# Substitutions in a nanobody designed against Colicin-E3

The target was the bacterial protein Colicin-E3: MPYIPAPKLLEAFPNAKLVKPKTSVQGGGGLRKRWKDEESNIYEWDSRHGTIEKYDKKGKHLGEFDPITGEQLKPANPNYEVEP

The starting nanobody, numbered sequentially along its chain, was: EVQLVESGGGVVQPGGSLRLSCAASGFTYGILPQYWYRQAAGIERELIASIFSDGYTYYVDSVKGRFTISRDNSENTMYLQMNSLRAEDTGLYYCAKREILSVDEEGLSARLGIVWGQGTLVTVSS

All structures, and all judgments of stronger, weaker or unchanged binding, were computed rather than measured.

## Round 1. Arg98Lys and Leu112Asp

In the Arg98Lys/Leu112Asp variant, the interaction with the target was predicted to be greatly weakened. In the binder's CDR3 loop, Arg98 had formed a salt bridge with target Asp66, while Leu112 had rested against target Pro7, Trp45 and Ile68. The variant could not be placed reliably and was discarded. A carboxylate facing that hydrophobic patch was the likelier cause, although neither substitution was tested alone.

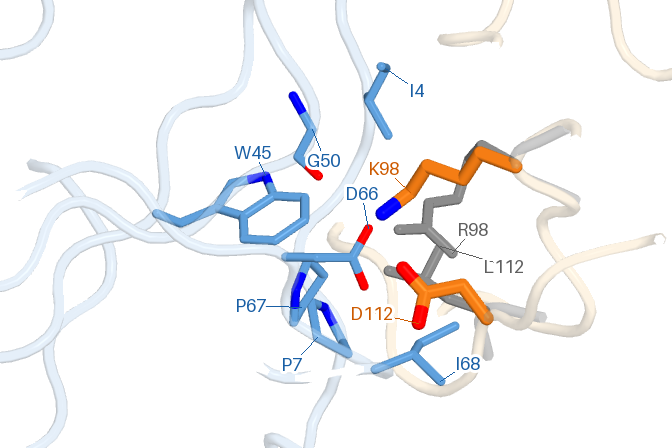
Leu112Asp and Arg98Lys overlaid on the parent's pose, with old side chains gray, new ones orange, and target residues, including Trp45, Asp66 and Ile68, blue. Throughout, dashed lines are the polar contacts of just the one model drawn; a bond that most other predictions lack is treated as absent in the text.

## Round 2. Ser109Ile and Ala110Val

With Ser109Ile and Ala110Val, predicted binding deteriorated sharply versus the parent sequence, which was retained. In CDR3, Ser109 had lain against target Lys8, and Ala110 had touched target Pro5 while making a backbone-to-backbone hydrogen bond with target Ala6. No dependable model of the complex emerged. Two β-branched side chains may have hindered this close approach of the backbones.

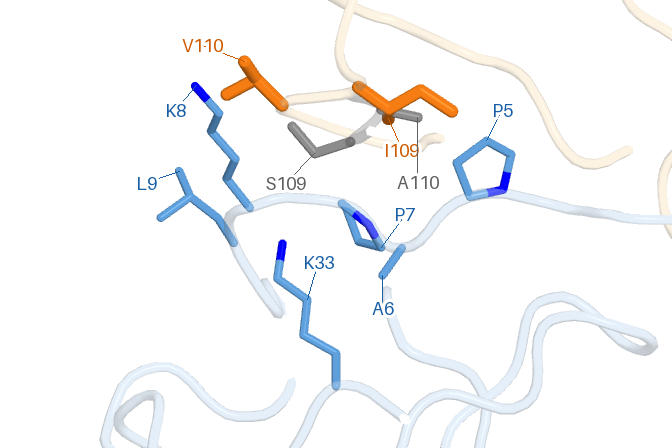
Ser109Ile and Ala110Val beside target Pro5, Ala6 and Lys8.

## Round 3. Ala110Tyr

With Ala110Tyr alone, affinity for the target was expected to fall steeply. Again no binding mode could be assigned with confidence, and alanine stayed. The site beside target Pro5 probably had room for a methyl group but could not accept an aromatic ring while preserving the backbone hydrogen bond.

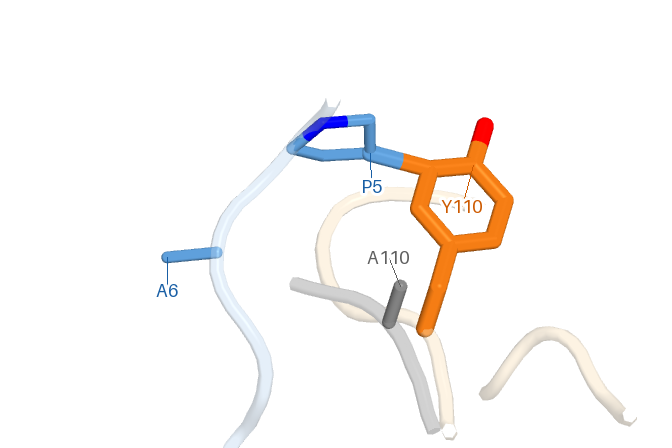
Ala110Tyr beside target Pro5 and Ala6.

## Round 4. Tyr58Arg and Ala110Arg

Once Tyr58Arg and Ala110Arg were in the sequence, predicted affinity was far lower. Tyr58, in CDR2, had covered target Leu73, Lys74 and Pro75. The variant's position was uncertain, and it was dropped. Enlarging binder residue 110 was the common feature of three large losses, though Arg58 may also have contributed here.

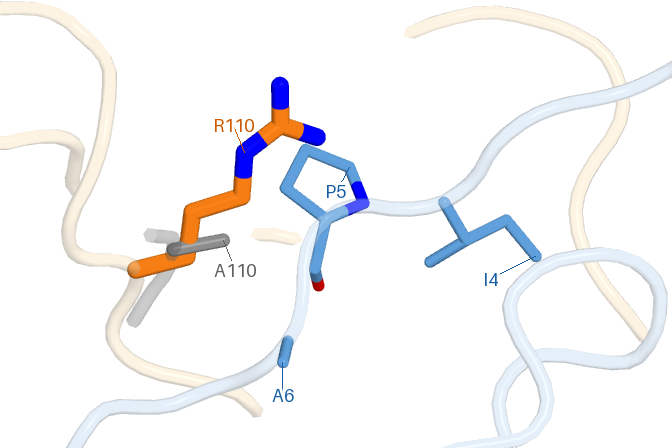
Ala110Arg overlaid on the parent's pose, near target Ile4, Pro5 and Ala6.

## Round 5. Tyr56Leu and Ile114Leu

In the Tyr56Leu/Ile114Leu variant, the modelled interaction was essentially preserved. Tyr56 in CDR2 had leaned on target Lys74, whereas leucine only grazed that residue and target His49. At CDR3 position 114, either isomer merely brushed target Ile68 and Thr69. Both sites appeared tolerant of leucine, but neither substitution was kept.

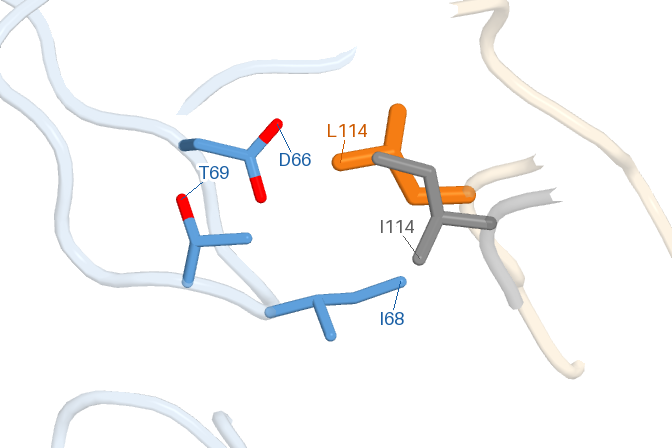
Ile114Leu near target Asp66, Ile68 and Thr69.

## Round 6. Tyr58Asn

With Tyr58Asn, computed binding held roughly steady versus the parent sequence. Asparagine gave up the ring's contacts with target Lys74 and Pro75, but stayed against target Leu73 and hydrogen-bonded to its backbone. Binder Leu112 also reached target Pro67. Gains and losses may have cancelled, and tyrosine remained.

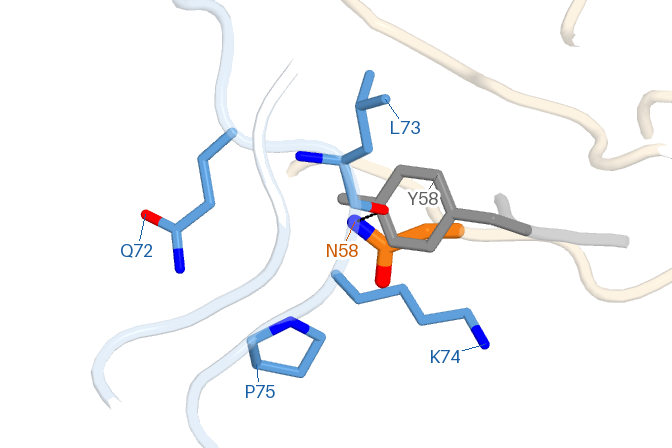
Tyr58Asn beside target Leu73, Lys74 and Pro75.

## Round 7. Pro33Leu

Following Pro33Leu, affinity for the target was expected to increase greatly. Proline at this CDR1 position had scarcely reached target Ile4 and His49, whereas leucine packed against target Leu73. The longer side chain probably buried more nonpolar surface, and removing proline may also have relaxed the loop. Although binder Tyr58 lost its contact with target Lys74, the variant became the parent sequence.

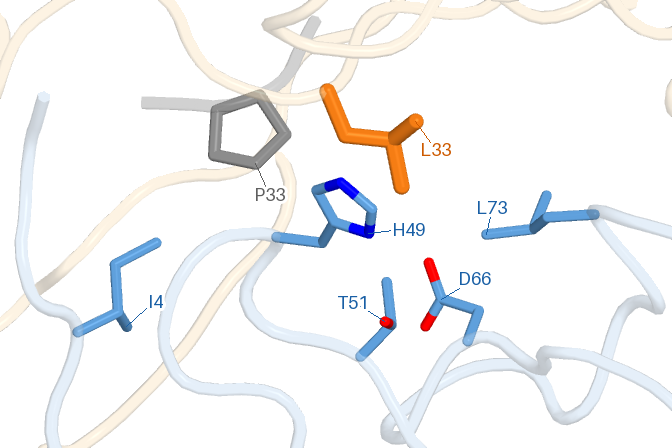
Pro33Leu among target Ile4, His49, Thr51 and Leu73.

## Round 8. Tyr56Lys and Tyr58Ala

Once Tyr56Lys and Tyr58Ala were in place, predicted affinity was about unchanged. Lys56 replaced ring packing on target Lys74 with a positive charge near target Arg48 and Lys74, and Ala58 largely surrendered contact with target Gln72 and Leu73. Binder Ser53 gained a hydrogen bond to the backbone of target Arg48, but the contacts did not fully explain the tolerance. The pair was not adopted.

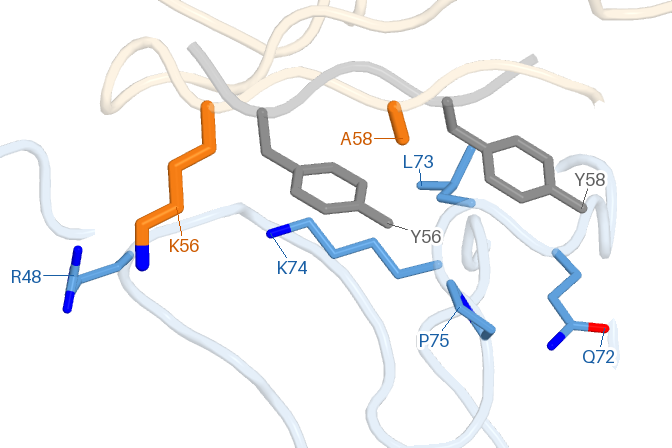
Tyr56Lys and Tyr58Ala near target Arg48, Leu73 and Lys74.

## Round 9. Ser53Pro and Tyr56Glu

In the Ser53Pro/Tyr56Glu variant, the predicted interaction was strengthened, and both substitutions were carried forward. Ser53 had only skimmed target Arg48 and His49; proline settled against His49 and may have stiffened CDR2. Glu56 kept the packing on target Lys74 and added a salt bridge to it, while binder Ile100 lost its contact with target Ile4. This round alone could not apportion the gain.

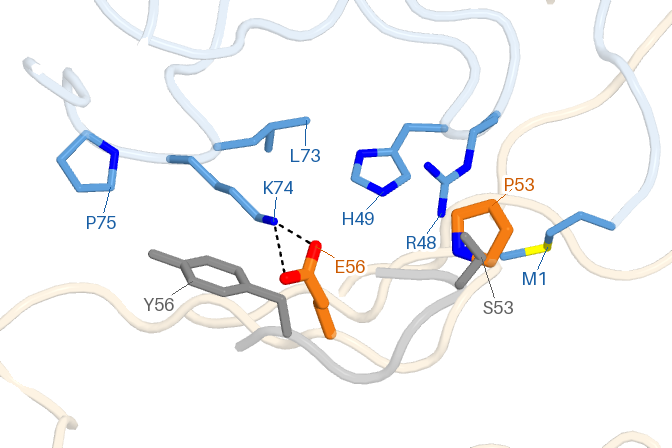
Ser53Pro and Tyr56Glu near target Arg48, His49 and Lys74.

## Round 10. Leu33Asn

With Leu33Asn, modelled binding deteriorated versus the parent sequence, so leucine stayed. In that parent, Leu33 made only glancing contact with target His49, Thr51, Asp66 and Leu73. Asparagine hydrogen-bonded to the backbone of His49. Among other shifts, binder Tyr37 replaced its fellow framework residue Leu47 against target Glu71, and binder Leu112 lost its packing on target Trp45. The new hydrogen bonding perhaps failed to repay the cost of taking an amide out of water.

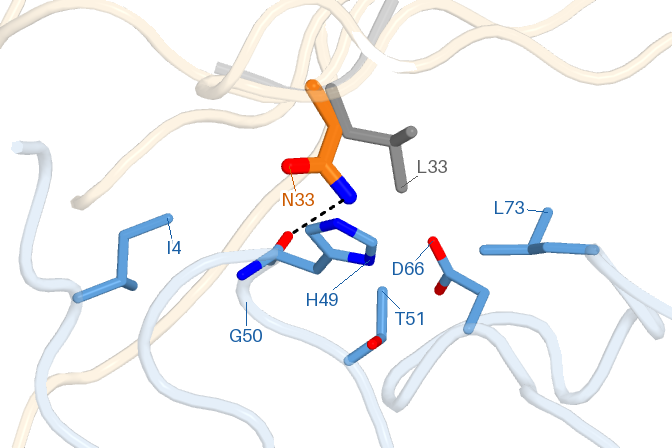
Leu33Asn among target His49, Thr51, Asp66 and Leu73.

## Round 11. Arg98Leu

With Arg98Leu, affinity for the target was expected to stay about level. The salt bridge to target Asp66 disappeared, but leucine kept contact with target Ile68 and added Pro67. Binder Leu33 also closed onto target Thr51 and Leu73, and binder Tyr35 onto Asp66. Packing apparently compensated for the lost ion pair. The parent sequence was left as it was.

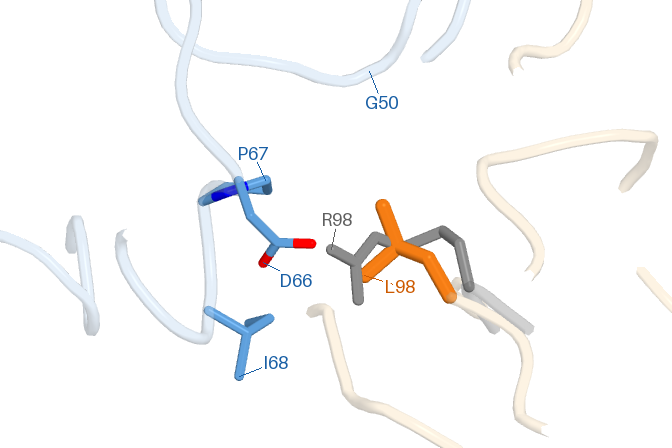
Arg98Leu beside target Asp66, Pro67 and Ile68.

## Round 12. Val103Ile

Once Val103Ile was in the sequence, computed affinity was practically unchanged. The extra carbon turned a marginal CDR3 contact with target Pro5 into closer packing, but probably buried too little surface to matter. Valine was retained.

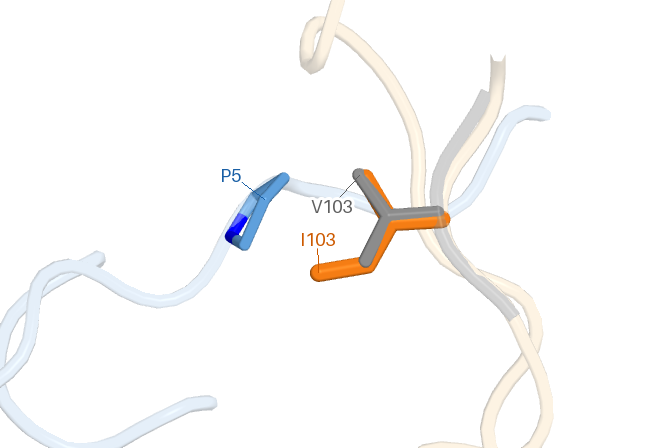
Val103Ile beside target Pro5.

## Round 13. Glu56Tyr and Arg98Leu

In the Glu56Tyr/Arg98Leu variant, the interaction was predicted to be strengthened, making this the parent sequence. Salt bridges to target Lys74 and Asp66 were both lost. Tyr56 lay against Lys74, and Leu98 against target Pro67 and Ile68. Binder Leu33 and Tyr35 drew closer as in round 11, while binder Leu112 lost its packing on Ile68.

Because Arg98Leu alone had been neutral, tyrosine appeared preferable to glutamate at position 56, at least alongside Leu98, perhaps because its ring covered the lysine's aliphatic stem. This also suggested, without proving, that Pro53 had supplied the gain in round 9.

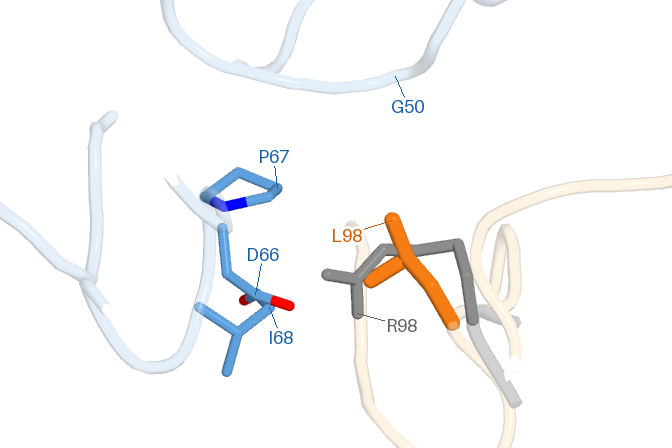
Arg98Leu near target Gly50, Asp66, Pro67 and Ile68.

## Round 14. Tyr58Asn and Ile114Arg

With Tyr58Asn and Ile114Arg, predicted binding held about steady versus the parent sequence, and neither was kept. Asn58 again hydrogen-bonded to the backbone of target Leu73. Arg114 preserved isoleucine's contact with target Ile68 and formed a salt bridge with target Asp66, while binder Tyr37 gained a hydrogen bond to target Glu71. Desolvation may have offset these polar additions.

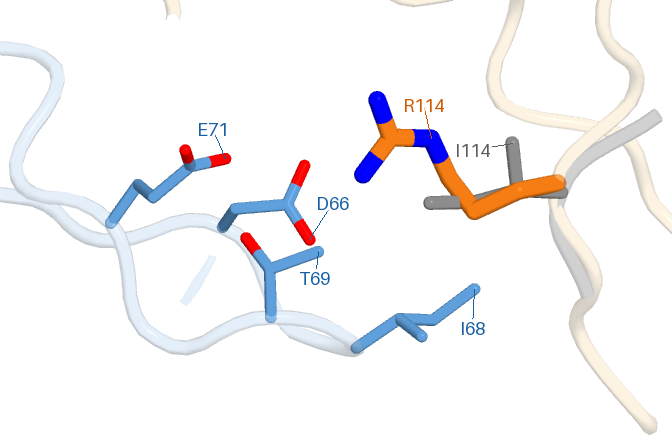
Ile114Arg near target Asp66, Ile68 and Glu71.

## Round 15. Ile31Val

After Ile31Val, affinity for the target was expected to remain much the same. Both side chains at this CDR1 position hardly reached target Ile4, so there was probably little to lose by shortening it. Isoleucine stayed.

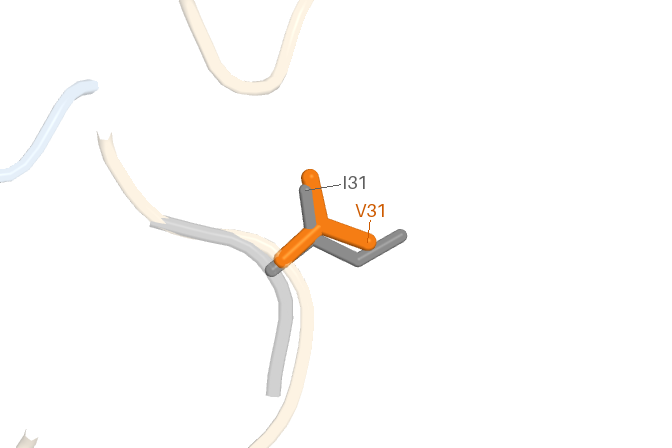
Ile31Val, with no target residue close enough to be drawn.

## Round 16. Ile114Tyr

Once Ile114Tyr was in the sequence, predicted affinity was lower, and the substitution was rejected. Isoleucine had rested on target Ile68; tyrosine extended over target Asp66 and Thr69 as well and hydrogen-bonded to Asp66. However, binder Tyr35 lost its packing on that aspartate. The bulky ring may have disturbed an arrangement worth more than its own contacts.

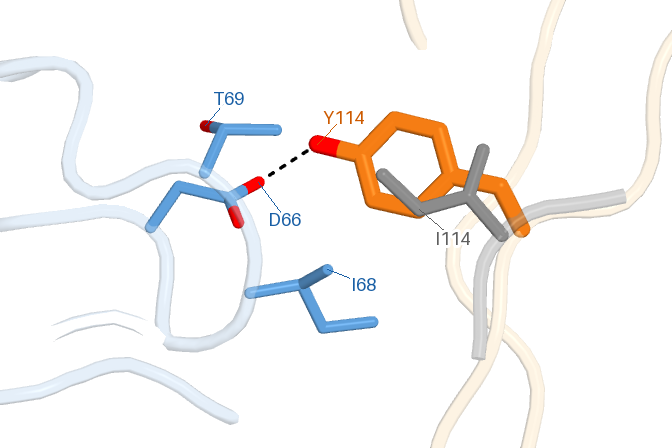
Ile114Tyr beside target Asp66, Ile68 and Thr69.

## The final design and what the predictions favored

The best design came from round 13 and was predicted to bind far better than the start. It carried Pro33Leu, Ser53Pro and Arg98Leu, with position 56 restored to tyrosine.

Its sequence was: EVQLVESGGGVVQPGGSLRLSCAASGFTYGILLQYWYRQAAGIERELIASIFPDGYTYYVDSVKGRFTISRDNSENTMYLQMNSLRAEDTGLYYCAKLEILSVDEEGLSARLGIVWGQGTLVTVSS

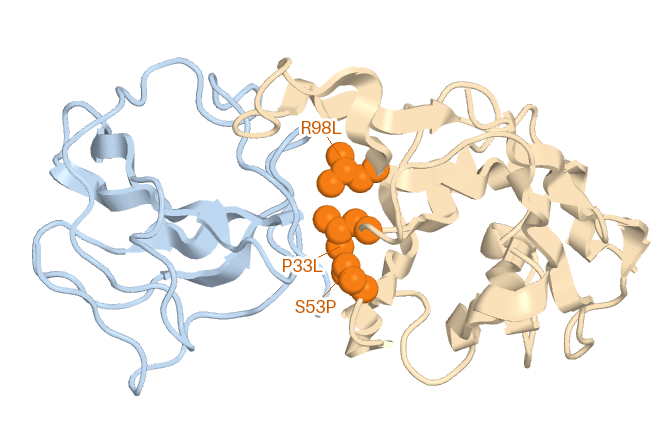
The final complex, with the target pale blue, the binder pale orange, and side chains that differ from the start as orange spheres.

The predictions favored close nonpolar packing supported by a few hydrogen bonds. In CDR3, this meant a small Ala110 paired with the backbone of target Ala6, a hydrophobic Leu112 against target Pro7 and Trp45, and Leu98 and Ile114 around target Ile68, although arginine served comparably at either of the last two positions. In CDR1, aliphatic Leu33 lay against target Thr51 and Leu73, and Tyr35 hydrogen-bonded to target Asp66. In CDR2, Phe52, Pro53 and Asp54 engaged target His49, and aromatic Tyr56 covered target Lys74. Binder position 58 tolerated smaller residues, and positions 31 and 103 conservative exchanges.

The predictions disfavored bulk at binder position 110, asparagine or proline at 33, tyrosine at 114 and, less certainly, a negative charge at 112. Added hydrogen bonds and salt bridges were not, by themselves, a dependable route to higher predicted affinity.